Reviewing a minibinder against the BrnT family toxin

The target is a BrnT family toxin from bacteria, the toxin half of a toxin-antitoxin pair. Its site poses a mixed chemical problem: greasy and aromatic patches lie beside acidic side chains and exposed backbone, so a binder must bury nonpolar surface without leaving charges badly matched. The binder is an 80-residue minibinder with three helices. All structures and effects described here are computed, judged from modelled interfaces and not by experiment.

Target sequence: MAFWRPDRRRQTADRCEKFRVKSQGCPLAKWDTKKADHNLKKHSVDFSEASTVFADPFSIVYTDPDHSLYKDRYIIIGLSIRNRLLIVAHTDREELTRIISAREVTNRERKLYESKN
Starting binder sequence: DEELEPRFWAFLFAIHRDMKKLLKRGDKRGIEILNEFKAAVVTVFNAYMNGRMSDEEFERELERFMKQQEEIMKEIEKAQ

Predicted complex (target, then binder):
């Protein structure tokens, strides 16, 4: 099977490295500003930080079980640029990712992330 | 003057859209391949953002990754 192969010279060290970029988050992620403000007050997570989870090389994406409505909704668990493990609900619309909610993980969700990494 | 960081994020979200397609059809092997690829892309982006790579070098790497992602998806789809 002739699939893409990682560069071995970088692979071992880089796979252990945490996300350390000084990015302020993805400028192409979208969100409702009122939902973002509500989420910040409720969970102490702003959506700009939440978007940085997508750059965690160890992040895990799941389908959201309550997706019987007409849109695919997903969750991603990963480390943010602030080194917090977050769970981020999002959907894709017209090639844009829209963040719906974000919070720190529970202990159970942390174990899920750690068991797969 | 282009802004390379927004191009990286656009590409990163494109990789995630492909992972979601594979997730919906239960292609665990394809997801593993894309995760390994994503890790390599992020590693190069980290080097760029930390001043270890010029704009021109990073732009070339980004274009190479975009081509590689197309080839990876073709191979994953053929394995269906």
């Amino acid at each position: 099977m002739a699939f893409w192969r990682p560069d071995r010279r970088r692979q071992t060290a880089d796979r252990c490295e945490k996300f350390r970029v000084k990015s302020q988050g993805c400028p192409l992620a979208k969100w409702d500003t009122k939902k973002a403000d509500h989420n910040l007050k409720k969970h102490s997570v702003d959506f700009s930080e939440a978007s940085t989870v997508f750059a965690d090389p160890f992040s895990i994406v799941y389908t959201d079980p309550d997706h019987s409505l007409y849109k695919d909704r997903y969750i991603i668990i990963g480390l943010s640029i602030r080194n917090r493990l977050l769970i981020v609900a999002h959907t894709d619309r017209e090639e844009l990712t829209r963040i719906i909610s974000a919070r720190e993980v529970t202990n159970r969700e942390r174990k899920l992330y750690e068991s797969k990494n | 003057d282009e802004e390379l960081e927004p191009r990286f994020w656009a590409f990163l979200f494109a990789i995630h859209r492909d992972m979601k397609k594979l997730l919906k059809r239960g292609d665990k092997r394809g997801i593993e391949i894309l995760n390994e690829f994503k890790a390599a892309v992020v590693t190069v982006f980290n080097a760029y953002m930390n001043g270890r790579m010029s704009d021109e070098e990073f732009e070339r790497e980004l274009e190479r990754f975009m081509k590689q992602q197309e080839e990876i998806m073709k191979e994953i789809e053929k394995a269906q």

On the target, C26, P27, F54 and A55 form a nonpolar patch, met in the starting model by W9, L12 and F13 of binder helix 1. Further along that helix, R17, K20 and K24 face the target's acidic D72, D92 and E95. Binder helix 2 runs past target W4, the D56 to S59 loop and D14, while helix 3 adds contacts to F3 and W4. Each round below changes the reference, meaning the best design so far.

The first round makes one mutation, T43F, in the middle of binder helix 2. It is predicted to be advantageous, and F43 joins the reference. T43 touches only target D14; F43 reaches Q11, D14, P57 and F58. The likely reason is size: a large aromatic ring covers more of this surface than a small threonine can. The gain comes despite the loss of a hydrogen bond from binder K38 to the backbone of F54.

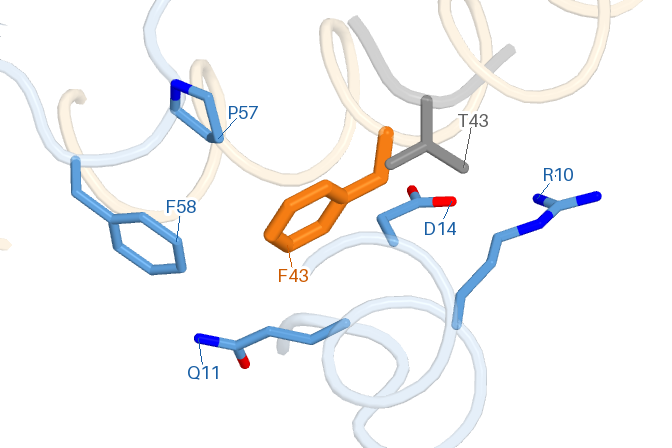
Close-up of T43F, with the old side chain in gray, the new one in orange and target residues R10, Q11, D14, P57 and F58 in blue. Throughout, dashed lines are the polar contacts of just the one model drawn; the text follows the consensus of the predictions, so the two can differ.

Next come three mutations together: W9F in helix 1, and F37L and N50S in helix 2. Predicted binding is greatly reduced, and the reference stays as it was. W9 sits against target C26 and A55, whereas F9 ends up against W4. L37 loses the contact F37 makes with W4, and S50 loses hydrogen bonds to E17 and R20. The binder also shifts, and F43 lets go of P57 and F58. Lost aromatic surface probably contributes, but the round cannot say which mutation matters most.

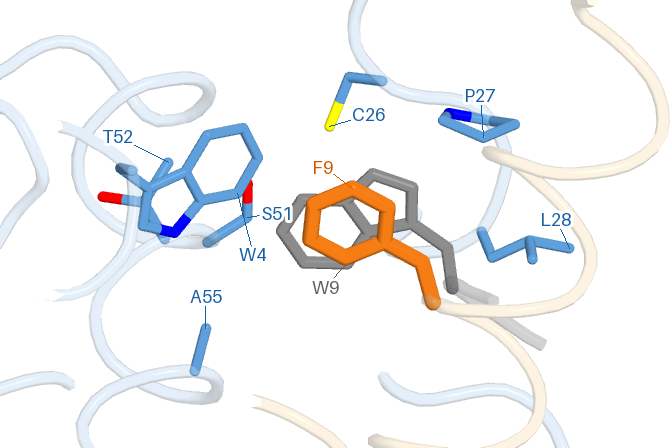
Close-up of W9F with target residues W4, C26, P27, L28, S51, T52 and A55.

K38R, in helix 2, swaps one positive side chain for another. The prediction is strongly damaging, so K38 is kept. In the reference, K38 hydrogen-bonds to the backbone of target D56 and S59 and to the S59 side chain, and lies against P57. R38 retains most of this and adds a bond to the backbone of P57, yet the pose moves. The local contacts do not explain so large a loss; arginine's greater bulk may fit poorly here.

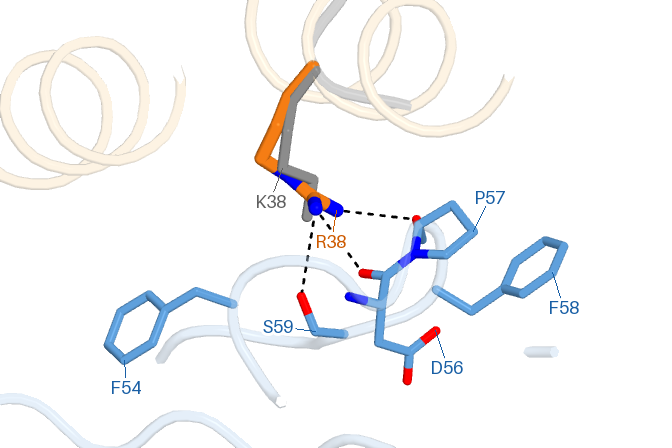
Close-up of K38R, the old binder laid onto the new pose, with target residues F54, D56, P57, F58 and S59.

R52K is another like-for-like change of charge, this time in the loop after helix 2. Predicted binding is reduced, and R52 stays. The arginine forms a salt bridge with target E17; the lysine settles into no lasting contact, and the pose shifts. Since both side chains are positive, charge alone seems not to be enough, and the lost salt bridge is the plausible cost.

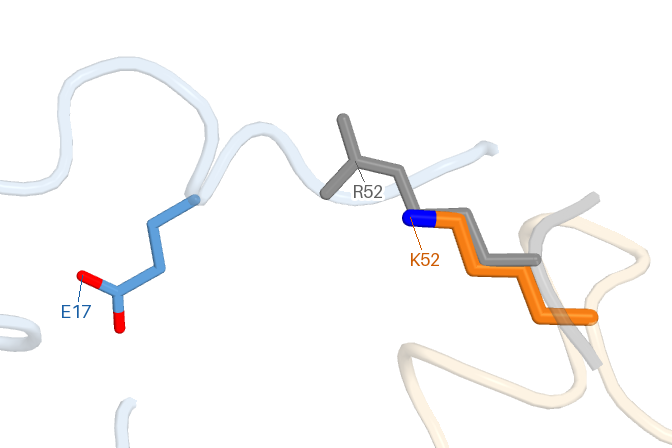
Close-up of R52K with target residue E17.

The following round combines L12M and K24L in helix 1 with R29A at the start of helix 2. Together they are predicted to be severely damaging, and none is carried forward. M12 keeps A55 but loses F54. K24 has a salt bridge with target D72, which L24 cannot form, and that is a likely part of the cost. R29 has no lasting contact before or after. The pose shifts too, and K20 loses its contacts with H90 and D92, so the blame cannot be divided.

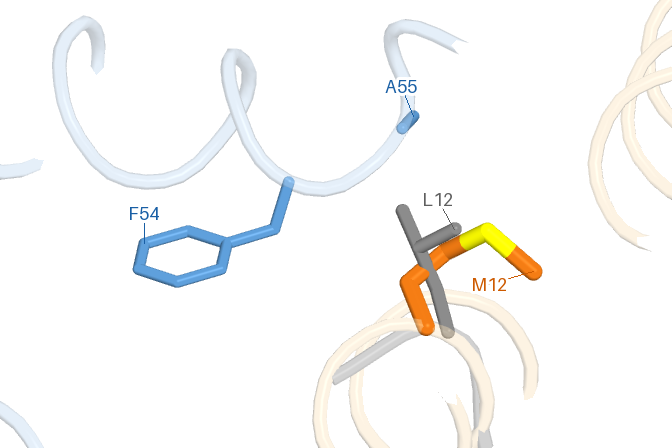
Close-up of L12M, the old binder laid onto the new pose, with target residues F54 and A55.

In H16Y, a helix 1 histidine becomes tyrosine. The mutation is predicted to be advantageous, and Y16 enters the reference. H16 touches target F54 and hydrogen-bonds to its backbone. Y16 does both, and also reaches V61 and I76 and hydrogen-bonds to S59. A larger aromatic side chain with a polar end plausibly suits a spot where nonpolar and polar groups meet. The pose adjusts, and a few neighboring contacts are given up, including that of R17 with D92.

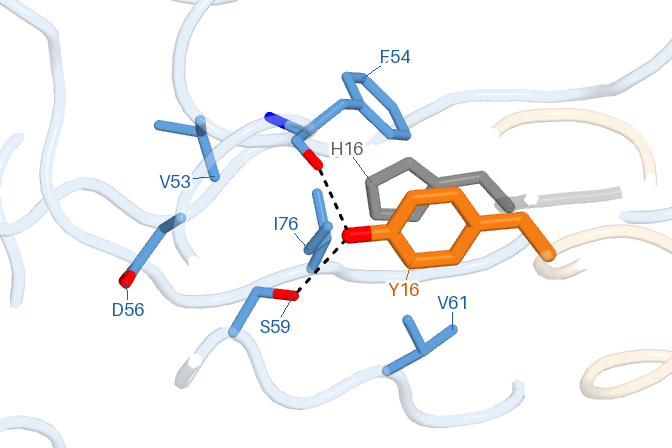
Close-up of H16Y with target residues V53, F54, D56, S59, V61 and I76.

Three mutations follow at once: F13M and M19I in helix 1, and N46R in helix 2. Predicted binding is improved, and all three are carried forward. M13 touches the same target residues as F13 did: C26, L28, F54 and T97. Position 19 has no lasting target contact either way. R46 is the visible newcomer, lying against F19 and P57 and hydrogen-bonding to the backbone of E17. Those contacts may help, but this round does not isolate them.

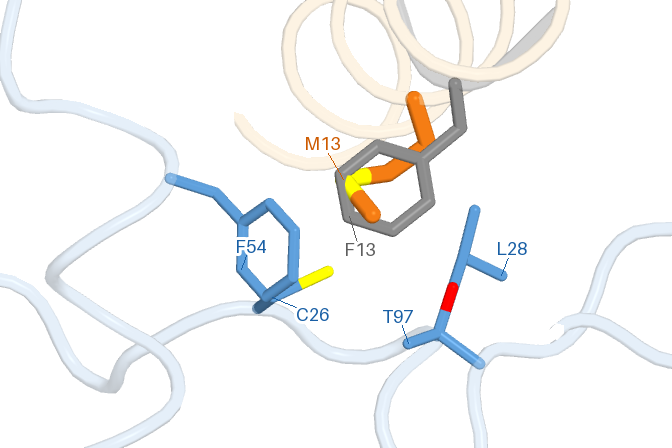
Close-up of F13M with target residues C26, L28, F54 and T97.

E75D shortens an acidic side chain in helix 3. It is predicted to be tolerated, with binding essentially unchanged, and the reference keeps E75. Both residues rest against target F3. The charge is the same and the contact survives, which fits the flat result.

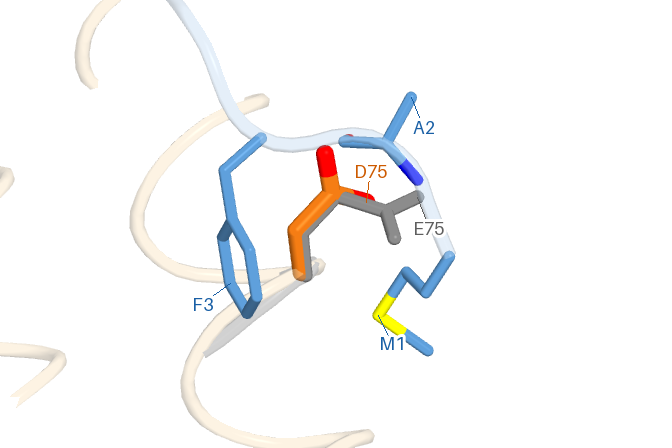
Close-up of E75D with target residues M1, A2 and F3.

K20E in helix 1, F37P in helix 2 and E75Q in helix 3 are tried together. The prediction is heavily damaging, and the reference is untouched. K20 contacts V61, Y74, H90 and D92, with a hydrogen bond to H90 and a salt bridge to D92. E20 keeps the H90 bond but puts a negative charge near D92, where repulsion is expected. P37 loses W4, Q75 loses F3, and the pose shifts, so K20E cannot be held solely responsible.

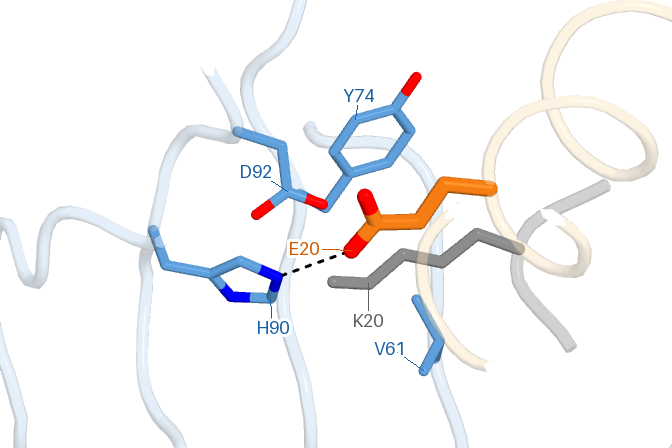
Close-up of K20E with target residues V61, Y74, H90 and D92.

N50S now appears alone. Predicted binding is unchanged, and N50 remains. The asparagine hydrogen-bonds to target E17 and to the backbone of R20 and V21; the serine makes no lasting contact. Losing these bonds at no clear cost suggests they add little overall. It also makes N50S a less likely culprit in the earlier trio, although the reference was different then.

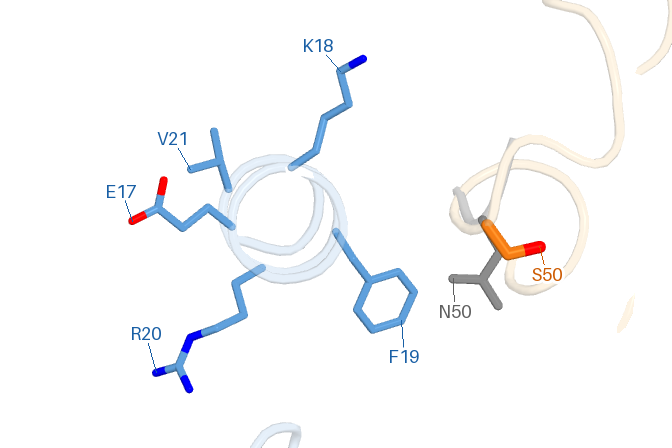
Close-up of N50S with target residues E17, K18, F19, R20 and V21.

R17Y replaces a positive side chain in helix 1 with an aromatic one. It is predicted to be very damaging, and R17 stays. R17 lies against target E95, while Y17 only grazes D92, and the pose shifts. Losing a positive charge beside acidic residues is the probable reason: the added ring does not make up for it.

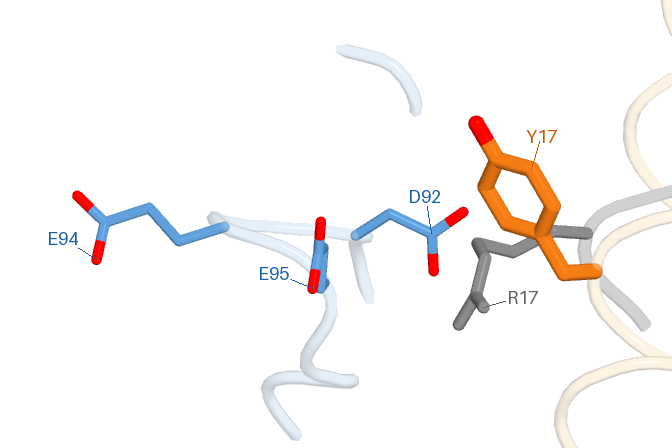
Close-up of R17Y with target residues D92, E94 and E95.

R46G strips away the side chain that arrived with N46R. The change is tolerated in the prediction, with no clear gain or loss, and R46 is retained. Gone are the contacts with F19 and P57 and the hydrogen bond to the backbone of E17; G46 merely brushes K18 and V21. The arginine's contacts therefore look dispensable, and the improvement seen when it arrived may owe more to its companions.

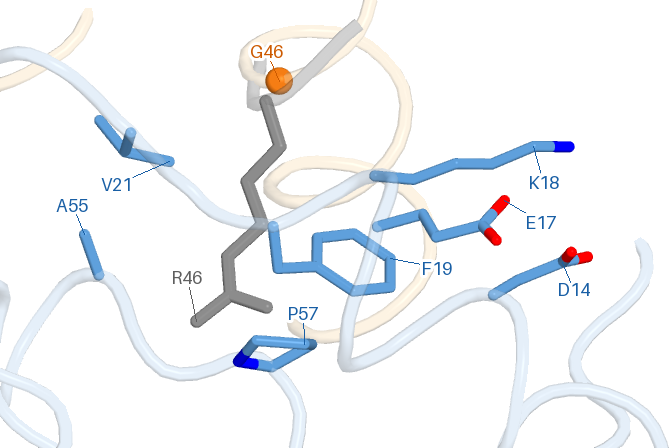
Close-up of R46G with target residues D14, E17, K18, F19, V21, A55 and P57.

Three helix 2 mutations, A39S, A40S and F45W, come next. As a set they leave predicted binding about where it was, and the reference does not change. S39 stays against P57 and adds a hydrogen bond to its backbone. S40 loses W4, W45 loses F19, and F37 also parts from W4 as the pose shifts. Gains and losses may offset one another, but the individual effects remain unknown.

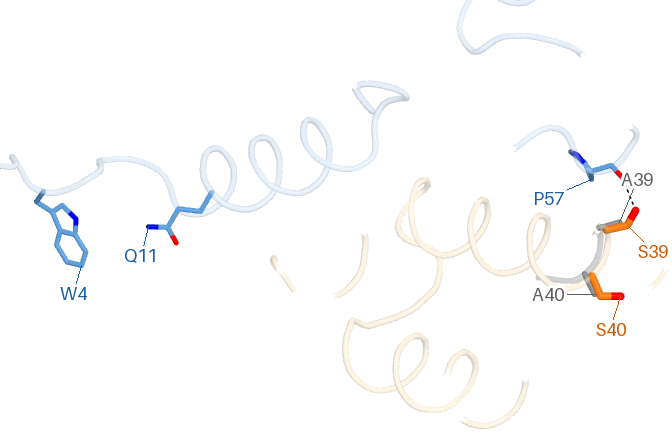
Close-up of A39S and A40S with target residues W4, Q11 and P57.

V42K puts a charged side chain in the middle of helix 2. This is predicted to be extremely unfavorable, and V42 is kept. The valine nestles against target A55 and P57. With lysine, the model no longer settles on a trustworthy placement, so its contacts cannot be read. A long, charged side chain is probably a poor match for this small nonpolar contact.

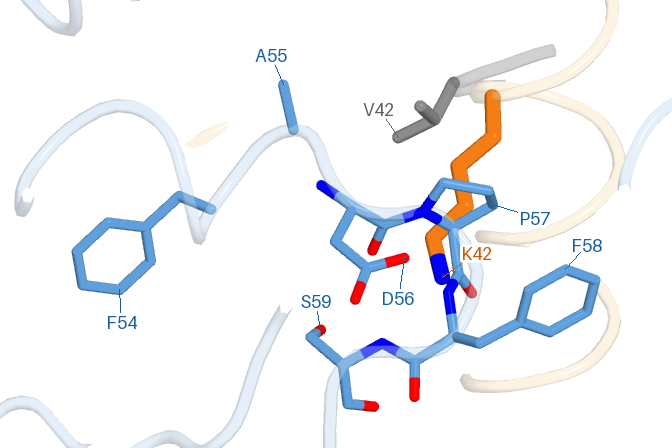
Close-up of V42K, the variant laid onto the earlier design's pose, with target residues F54, A55, D56, P57, F58 and S59.

L23I exchanges one nonpolar side chain for another of the same size in helix 1. Predicted binding is unchanged, and L23 stays. The leucine touches V61, Y62 and Y74, the isoleucine only V61. Nonpolar character is preserved, which may be what counts most here.

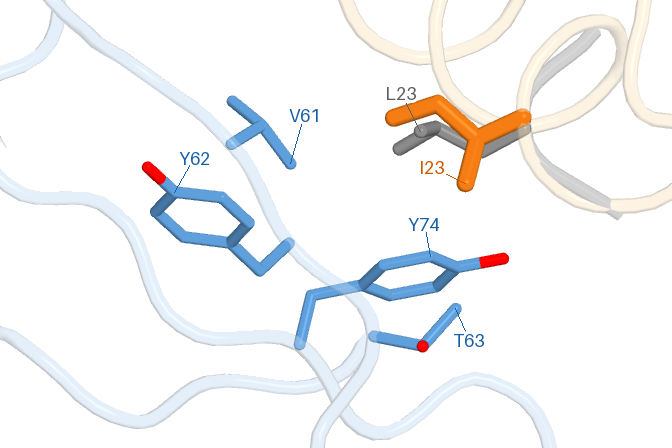
Close-up of L23I with target residues V61, Y62, T63 and Y74.

M49Q, near the end of helix 2, trades a nonpolar side chain for a polar one. It too is predicted to be tolerated without improvement, so M49 remains. M49 rests against F19 and V21; at Q49 those contacts vanish, and the residue's backbone hydrogen-bonds to target R20 instead. This edge of the interface seems to accept either polarity.

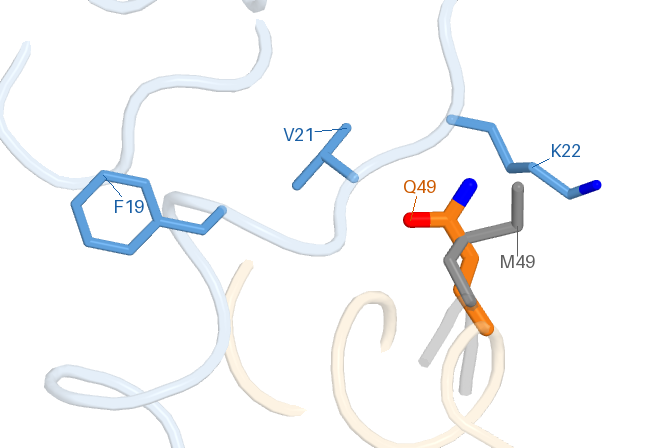
Close-up of M49Q with target residues F19, V21 and K22.

W9L tests the helix 1 tryptophan by itself. The prediction is strongly damaging, and W9 stays in the reference. W9 covers G25, C26, P27, F54 and A55, while L9 keeps only C26 and A55. The pose shifts, and both L12 and M13 lose contacts nearby. Leucine is nonpolar too, so the likely shortfall is the size of the tryptophan's aromatic surface.

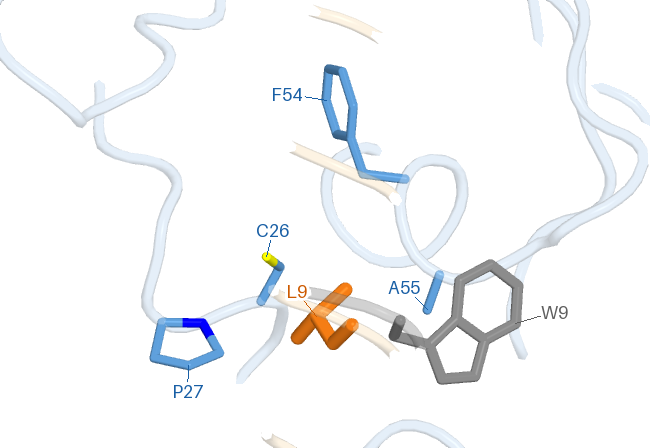
Close-up of W9L, the old binder laid onto the new pose, with target residues C26, P27, F54 and A55.

The best design overall is the start plus T43F, H16Y, F13M, M19I and N46R. Its predicted binding is far better than that of the start, and its modelled interface is confident. Whether it binds in reality is unknown.

Best design sequence: DEELEPRFWAFLMAIYRDIKKLLKRGDKRGIEILNEFKAAVVFVFRAYMNGRMSDEEFERELERFMKQQEEIMKEIEKAQ

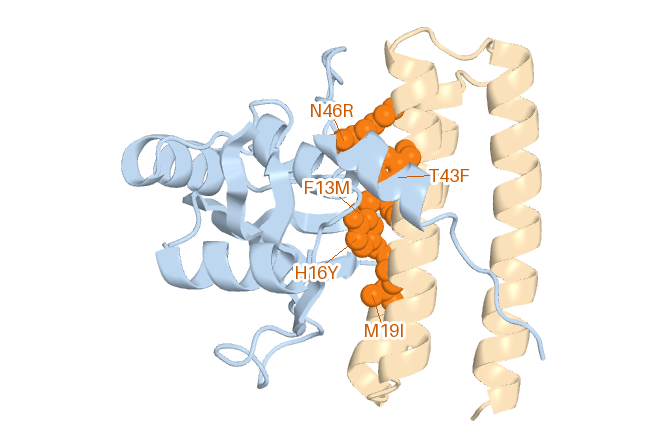
The whole complex of the best design, target in pale blue and binder in pale orange, with side chains that differ from the start as orange spheres.

For this target, the predictions favor a binder that fills the nonpolar patch with broad side chains and keeps positive charge over the acidic strands. Position 9 wants tryptophan: leucine alone is badly predicted, and phenylalanine fared no better in company. Position 16 favors tyrosine over histidine, and position 43 favors phenylalanine over threonine. Position 42 should stay small and nonpolar, since lysine there is predicted to be ruinous. At position 13, methionine came in with a helpful set, but its own share is unproven.

Among the charged positions, R17 beside E95 and R52 paired with E17 are each supported by a single mutation. K38, over the backbone of the D56 to S59 loop, is as well, though the contacts do not show why arginine fails there. K20 near D92 and K24 near D72 make sensible charge pairs, but they were changed only in groups, so their weight is less certain. The same doubt covers L12 and F37, whose replacements appeared only in damaging sets.

Other places look more forgiving. Glycine at 46, serine at 50, glutamine at 49, isoleucine at 23 and aspartate at 75 are each predicted to change little, which leaves room for adjustment. What to avoid is trimming the large aromatic at 9, placing a charge at 42, removing the positive charge at 17, or assuming that lysine and arginine are interchangeable at 38 and 52.